User: How does this starting nanobody sit on its target, YojE from Bacillaceae?

Target: MAGSFDEILEAYRQVWKNRPLLDKGKSPEEILKEAIMRELEDRNSHPRVRKSIPEKYLFATSRIIESDLSSSEKVVLIQLHIELASQLKNGTDAQG

Starting design: EVQLVESGGGLVQAGGSLRLSCVASGIDVEDADLAWYRQPPGNERDWVATIEGDVTIYADSVKGRFTVSRDNAKNTLYLQMNSLEPEDTATYYCWDFDRNIWGQGTLVTVSS

The two are predicted to dock like this:
């Protein structure tokens, strides 16, 4: 599964279509990973109403599957979501 | 729970103006990537505008007529609609990209 983060970020933008995902001096990798992490952690919700990482993962990956992206683009994005969700879970398990 | 509640819709004559509100709870509009969509009667939902940080982007059909803004003190997103046309008749929804939630919508009817 080859692809630069420039290409992966552009595919991710197509999932949203009308969301700029501004670069603000960040690399494509930073933009993409921060957007995914923010969604998976439900960071913009107030703490008392945050949804769990597994629930957010389900919503995020479902959106990718339902998009018009190619199969290879879908696989790359879903793999990244799995990797980032696993990092969040491992960080929690390491403390616990 | 996170909620988005739209209001301000109504009947207006062509050429008129209307301001819609989307009051949020459970999130801060200042930090959120938010959008307005509209659903004309019998049609699919169409994108109208997006706000991310200080940047707004608009669908071509509304550029120059519609303006999105925030009032962080009231945790409210606004859509100022000027020079309304009958084609703007729709139920208008606000949308939070990260939470995949819609408001209930507010109906705007523009009479000719």
């Amino acid at each position: 599964m080859a692809g630069s983060f420039d290409e992966i970020l552009e595919a991710y933008r197509q999932v949203w279509k009308n969301r700029p995902l501004l670069d603000k001096g960040k690399s494509p990798e930073e933009i993409l990973k921060e957007a995914i992490m923010r969604e998976l952690e439900d960071r913009n919700s107030h703490p008392r109403v945050r949804k769990s990482i597994p629930e957010k993962y389900l919503f995020a990956t479902s959106r990718i599957i339902e998009s018009d992206l190619s199969s290879s683009e879908k696989v790359v994005l879903i793999q990244l979501h799995i990797e980032l969700a696993s990092q969040l879970k491992n960080g929690t398990d390491a403390q616990g | 729970e996170v909620q988005l509640v739209e209001s301000g819709g109504g009947l207006v004559q062509a050429g008129g103006s209307l301001r819609l509100s989307c009051v949020a709870s459970g999130i801060d509009v200042e930090d959120a990537d938010l959008a307005w969509y509209r659903q004309p009667p019998g049609n699919e939902r169409d994108w109208v505008a997006t706000i991310e940080g200080d940047v707004t982007i608009y669908a071509d059909s509304v550029k120059g007529r519609f303006t999105v803004s925030r009032d962080n003190a009231k945790n409210t997103l606004y859509l100022q609609m000027n020079s309304l046309e009958p084609e703007d008749t729709a139920t208008y929804y606000c949308w939070d990209f990260d939470r995949n939630i819609w408001g209930q919508g507010t109906l705007v009817t523009v009479s000719s």

Model: It sits mainly against two loop regions of the target. Binder Asp33, Trp47, Phe97, Asp98 and the CDR2 loop gather around the target stretch from Trp16 to Leu22, with Asp33 also reaching target Arg38 on a helix. Binder Gly26, Ile27, Asp28 and Arg99 meet the target stretch from Asp42 to His46. Numbering is sequential along each chain, not an antibody scheme.

All structures and binding effects here are computed and would need checking by experiment. Each candidate is made from the current lead, initially the starting design.

User: What does Ala32Asn + Thr50Tyr do to the nanobody?

Model: Ala32 only grazes target Asn44, while Thr50 rests against target Asn18 and hydrogen-bonds to its backbone. Predicted binding is weaker. No reliable pose emerges. Tyrosine may be too large to replace threonine's short-range bond, but either substitution could be responsible.

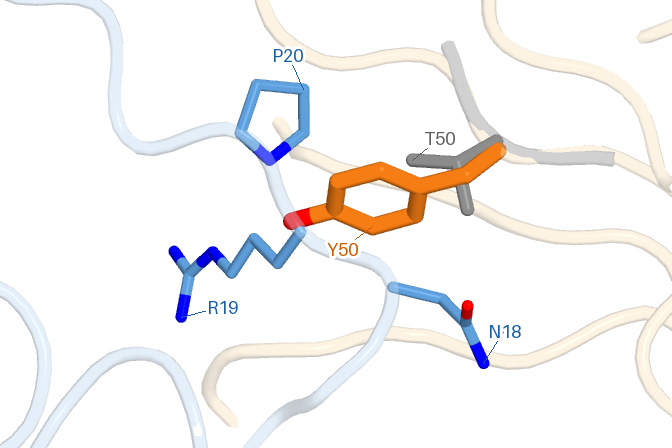
Thr50Tyr is overlaid on the lead's pose near target Asn18, Arg19 and Pro20, with the old side chain gray, the new one orange and target residues blue. These views use one predicted model apiece and draw its polar contacts as dashes; the text goes by what most predictions agree on, which may be fewer bonds.

User: What about Asp28Gly?

Model: Asp28, in CDR1, hydrogen-bonds to target His46. Predicted affinity decreases sharply. The candidate cannot be placed with confidence; glycine removes the side chain and may also leave the loop too flexible.

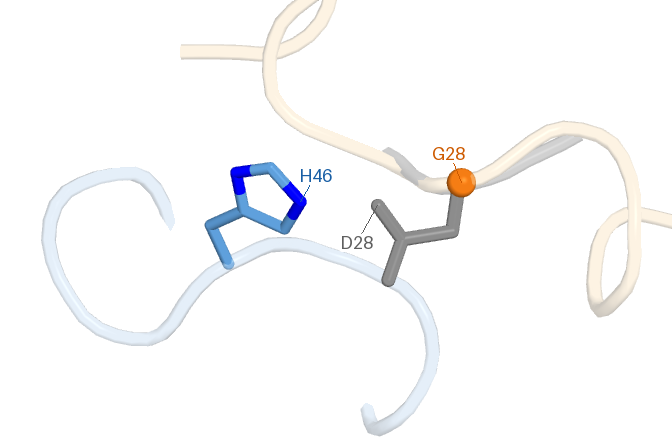
Asp28Gly is overlaid on the lead's pose beside target His46.

User: How does Phe97Leu fare?

Model: Phe97, in CDR3, lies against target Trp16 and Arg19. This candidate is far inferior by the score. Its pose is uncertain, but leucine is also hydrophobic, so the ring's size and flat shape probably matter against tryptophan and arginine.

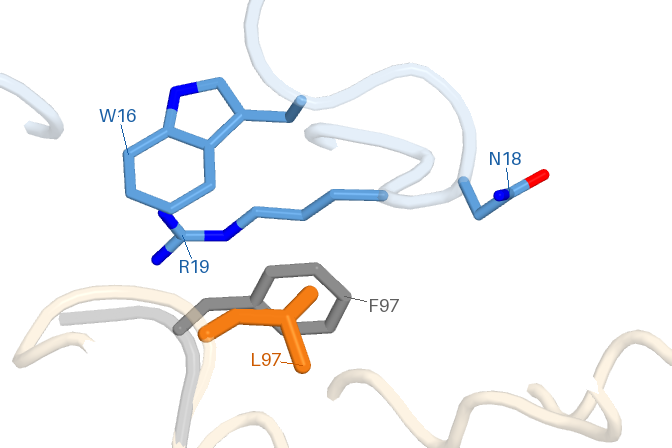
Phe97Leu is laid onto the lead's pose near target Trp16, Asn18 and Arg19.

User: And Asp33Glu + Phe97Asp?

Model: Asp33, in CDR1, forms salt bridges with target Arg19 and Arg38, and Phe97 contacts target Trp16 and Arg19. The pair is predicted to destabilize the complex. There is no dependable pose. Lost aromatic packing may contribute, though the contacts do not explain why the penalty is smaller than for Phe97Leu alone.

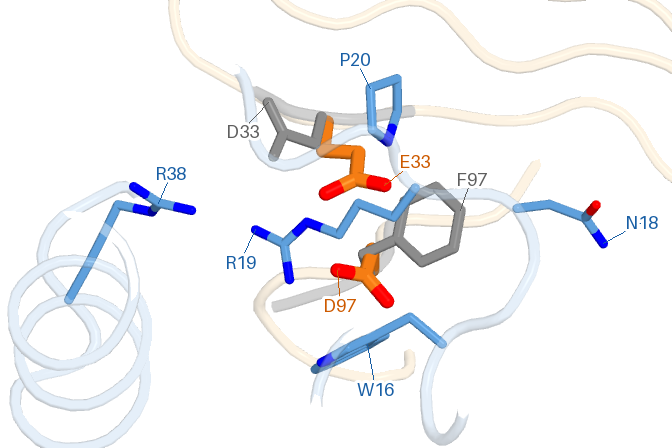
Asp33Glu + Phe97Asp is overlaid on the lead's pose near target Trp16, Arg19 and Arg38.

User: What happens with Asp31Ser + Asp33Glu?

Model: Asp31 brushes target Asn44, and Asp33 pairs with the two target arginines. Predicted binding is much weaker, with no trustworthy placement. Glutamate keeps the charge but may carry it too far out, although its effect cannot be separated from the serine's.

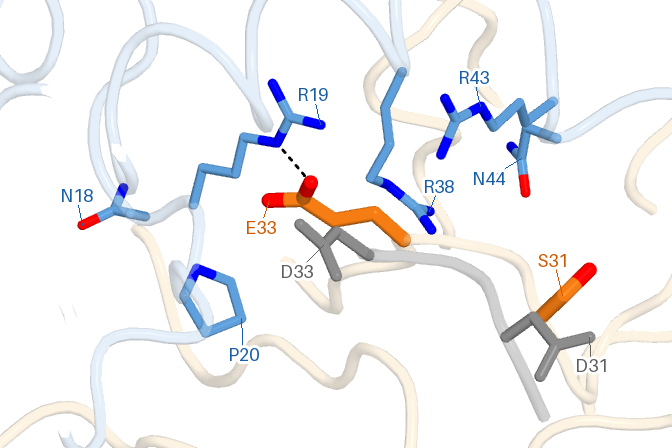
Asp31Ser + Asp33Glu is shown with target Arg19, Arg38, Arg43 and Asn44.

User: What about Phe97Trp + Arg99Gly?

Model: Phe97 sits against target Trp16 and Arg19; Arg99 makes a salt bridge with target Asp42 and a hydrogen bond to target Ser45. Predicted affinity decreases greatly, and the pose is unresolved. Glycine cannot supply the salt bridge, and tryptophan may crowd its site, so both are plausible causes.

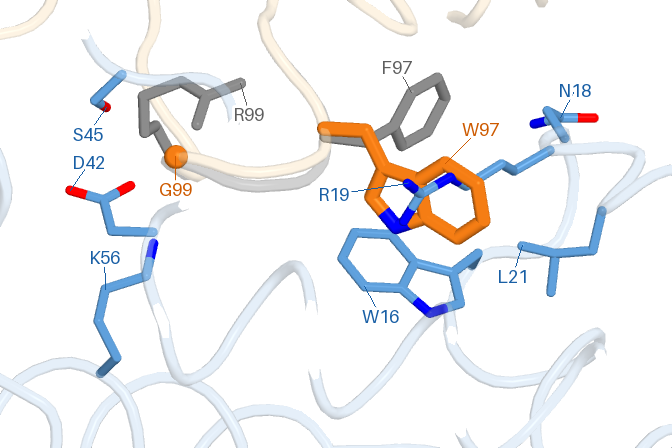
Phe97Trp + Arg99Gly is laid onto the lead's pose near target Trp16, Arg19, Asp42 and Ser45.

User: How does Ile27Leu + Glu52Gln compare?

Model: Ile27 touches target Asn44 and Ser45. Glu52, in CDR2, lies along target Pro20, Leu21 and Leu22, hydrogen-bonding to the backbone of both leucines. By the score, the candidate is far inferior. No convincing pose is found. Neutral glutamine may accept those bonds less well, or leucine's different branching may disturb CDR1.

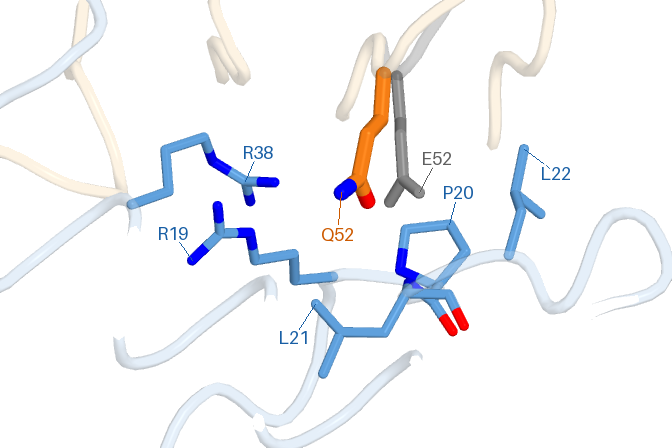
Glu52Gln is overlaid on the lead's pose near target Pro20, Leu21 and Leu22.

User: What does Asp98Tyr do?

Model: Asp98, in CDR3, forms a salt bridge with target Arg19 and a backbone hydrogen bond to target Lys56, but sits near the like charge of target Glu39. The substitution is predicted to destabilize the complex severely. Placement is uncertain; a bulky ring may fit poorly while sacrificing the salt bridge.

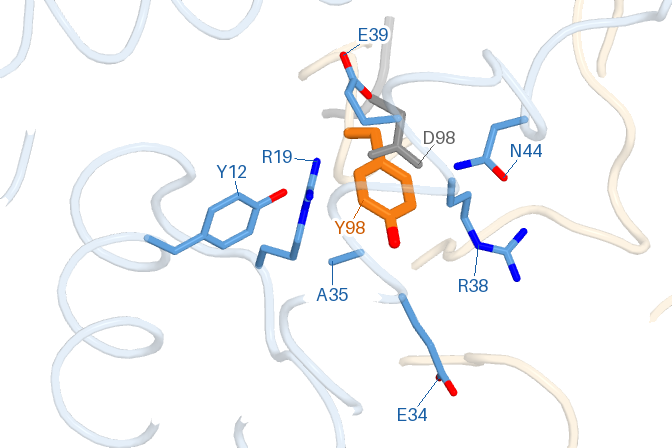
Asp98Tyr is shown with target Arg19, Arg38 and Glu39.

User: And Asp98Met?

Model: This replaces the same aspartate near target Arg19 and Glu39. Predicted binding is again much weaker, without a reliable pose. Apparently, removing the repulsion with a flexible hydrophobic chain does not make up for what aspartate provides.

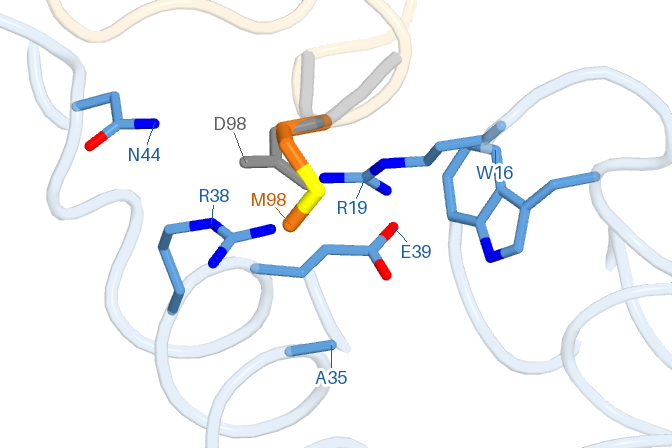
Asp98Met is laid onto the lead's pose near target Trp16, Arg19, Arg38 and Glu39.

User: What about Gly26Tyr?

Model: Gly26, in CDR1, shares a backbone-to-backbone hydrogen bond with target His46. Predicted affinity increases, and this candidate becomes the current lead. Tyr26 keeps that bond and adds packing against target His46 and Val49. The added surface probably outweighs two losses: binder Ile27's contact with target Ser45, and binder Asp28's bond to target His46.

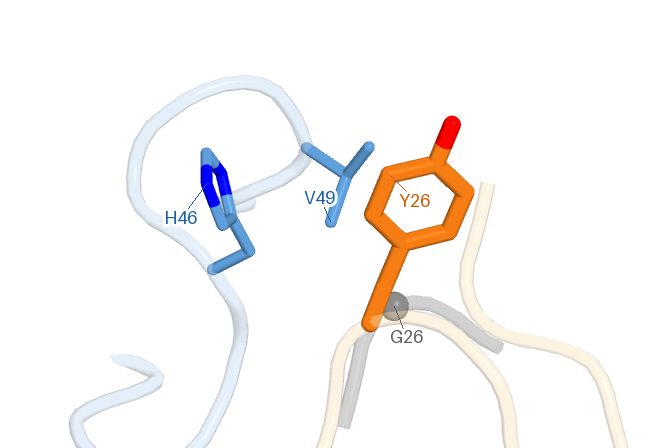
Gly26Tyr is shown with target His46 and Val49.

User: How does Asp31Glu + Val55Phe fare?

Model: In the current lead, Asp31's backbone hydrogen-bonds to target Asn44, and Val55, in CDR2, touches target Leu22. The candidate is inferior by the score. Both new residues keep those contacts, but binder Glu52 loses its packing against target Leu22. The larger phenylalanine may interfere there, though neither substitution is tested alone.

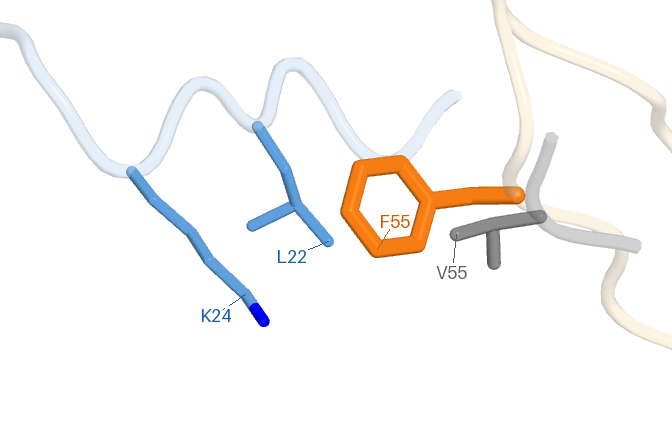
Val55Phe is shown with target Leu22 and Lys24.

User: What happens with Ile57Leu + Asp98Glu?

Model: Ile57 rests on target Pro20. In the current lead, Asp98 bridges target Arg19 and Arg38, touches target Glu39 and bonds through its backbone to target Lys56. Predicted affinity decreases steeply. Leu57 retains the proline contact and Glu98 retains both salt bridges, but the contacts with target Glu39 and Lys56 disappear. The longer acid may shift CDR3, though the leucine could also contribute.

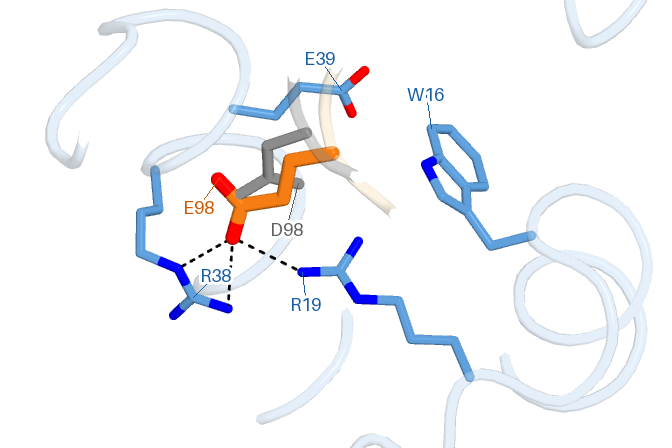
Asp98Glu is shown with target Trp16, Arg19, Arg38 and Glu39.

User: And Leu34Phe?

Model: Leu34, in CDR1, has no consistent contact with the target. Predicted binding is far weaker, and the pose is uncertain. Interface contacts do not explain this; a larger side chain might disturb the nanobody's own packing beside Asp33.

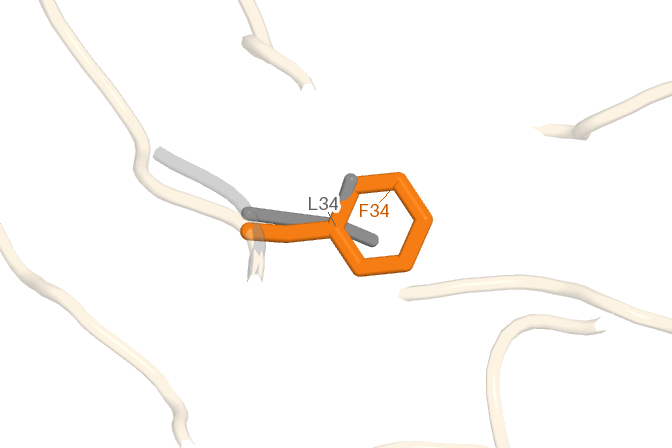
Leu34Phe is shown with no target residue close enough to draw.

User: What does Asp33Ile do?

Model: Asp33 lies against target Arg19 and pairs with both it and target Arg38. The substitution is predicted to destabilize the complex greatly. No credible pose results. Isoleucine cannot form salt bridges, which suggests that this positive patch needs an acidic partner here.

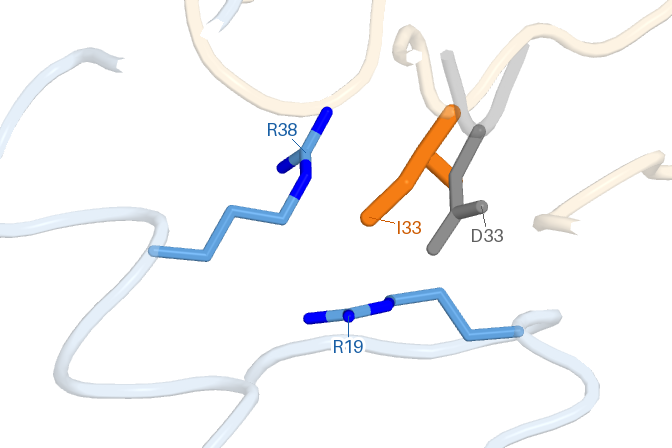
Asp33Ile is shown with target Arg19 and Arg38.

User: What about Glu52Val?

Model: Glu52 runs along target Pro20 and bonds to the backbone of target Leu21 and Leu22. This candidate is far inferior by the score and cannot be placed reliably. Valine's short, nonpolar side chain cannot make those bonds, a likely reason for the loss.

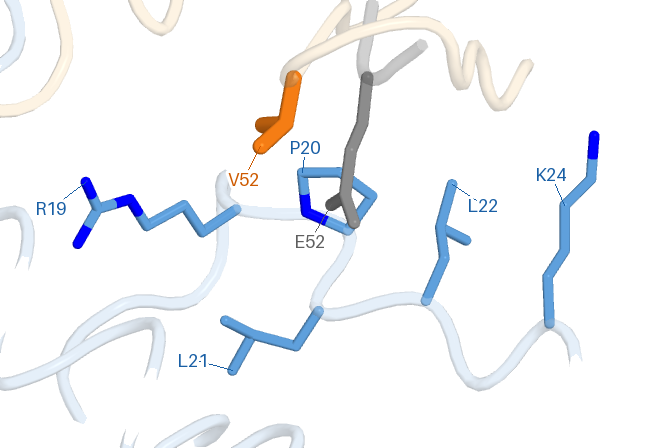
Glu52Val is shown with target Pro20, Leu21 and Leu22.

User: How does Asp98Ile + Asn100Asp compare?

Model: Asp98 pairs with target Arg19 and Arg38 while close to target Glu39, and Asn100 rests against target Phe59. Predicted binding is much stronger, making this the current lead.

Ile98 nestles against target Trp16 and Glu39, and its backbone hydrogen-bonds to target Arg63. Asp100 only skims target Phe59. Elsewhere, binder Ile27 regains target Ser45, and binder Asp28 gains backbone bonds with target Asn44. Binder Asp31 loses its bond to that asparagine, binder Asp33 its packing against target Arg19, and binder Glu52 its bond to target Leu22.

Isoleucine may relieve charge repulsion while adding compact packing. Yet methionine and tyrosine also remove the charge and fare badly in the starting design, so hydrophobicity alone is no explanation. Isoleucine's shape, Asp100 or the presence of Tyr26 could matter, and neither substitution can take sole credit.

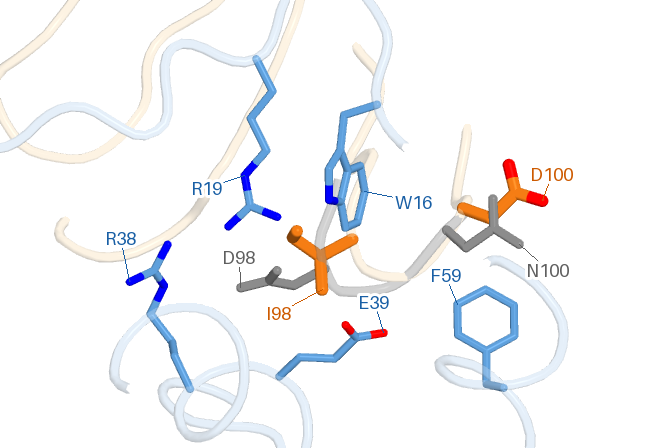
Asp98Ile + Asn100Asp is shown with target Trp16, Arg19, Arg38, Glu39 and Phe59.

User: Which design is best overall?

Model: The one carrying Gly26Tyr + Asp98Ile + Asn100Asp. It is far superior to the start by the score, and its interface is predicted with confidence.

Final design: EVQLVESGGGLVQAGGSLRLSCVASYIDVEDADLAWYRQPPGNERDWVATIEGDVTIYADSVKGRFTVSRDNAKNTLYLQMNSLEPEDTATYYCWDFIRDIWGQGTLVTVSS

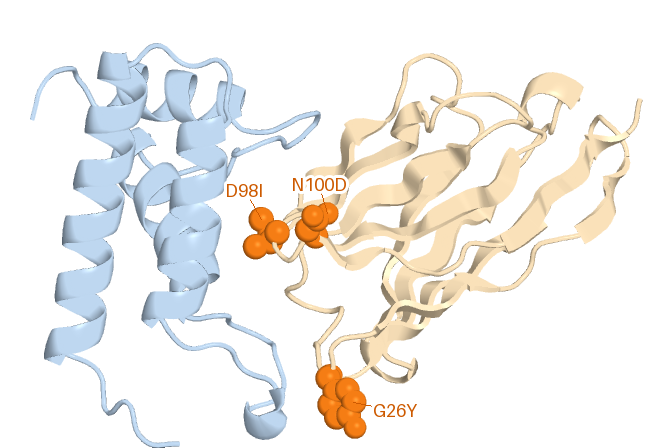
The whole final complex is shown with the target pale blue, the binder pale orange and the side chains that differ from the start as orange spheres.

User: What does this target want from a binder?

Model: The predictions favor acids facing target Arg19 and Arg38. Binder Asp33 and Glu52 each bridge both in the final design, and Glu52 also bonds to the target backbone. Beside them, they favor phenylalanine at binder position 97 against target Trp16 and Arg19, and Ile98 together with Asp100. Binder Trp47, Thr50, Val55 and Ile57 supply packing along the target loop from Asn18 to Leu22.

Around the other target loop, they favor tyrosine at binder position 26, reaching target His46, Arg48 and Val49. Binder Ile27 and Asp28 stay against target Ser45 and Asn44, and the positive Arg99 pairs with target Asp42.

The predictions argue against nonpolar replacements for the binder's acids at 33 and 52, glycine at 28, leucine at 97, tyrosine or methionine alone at 98, and extra bulk at 34. Longer acids at 31, 33 and 98, aromatic rings at 50 and 55, and glycine at 99 also look unfavorable, though that evidence comes only from paired substitutions.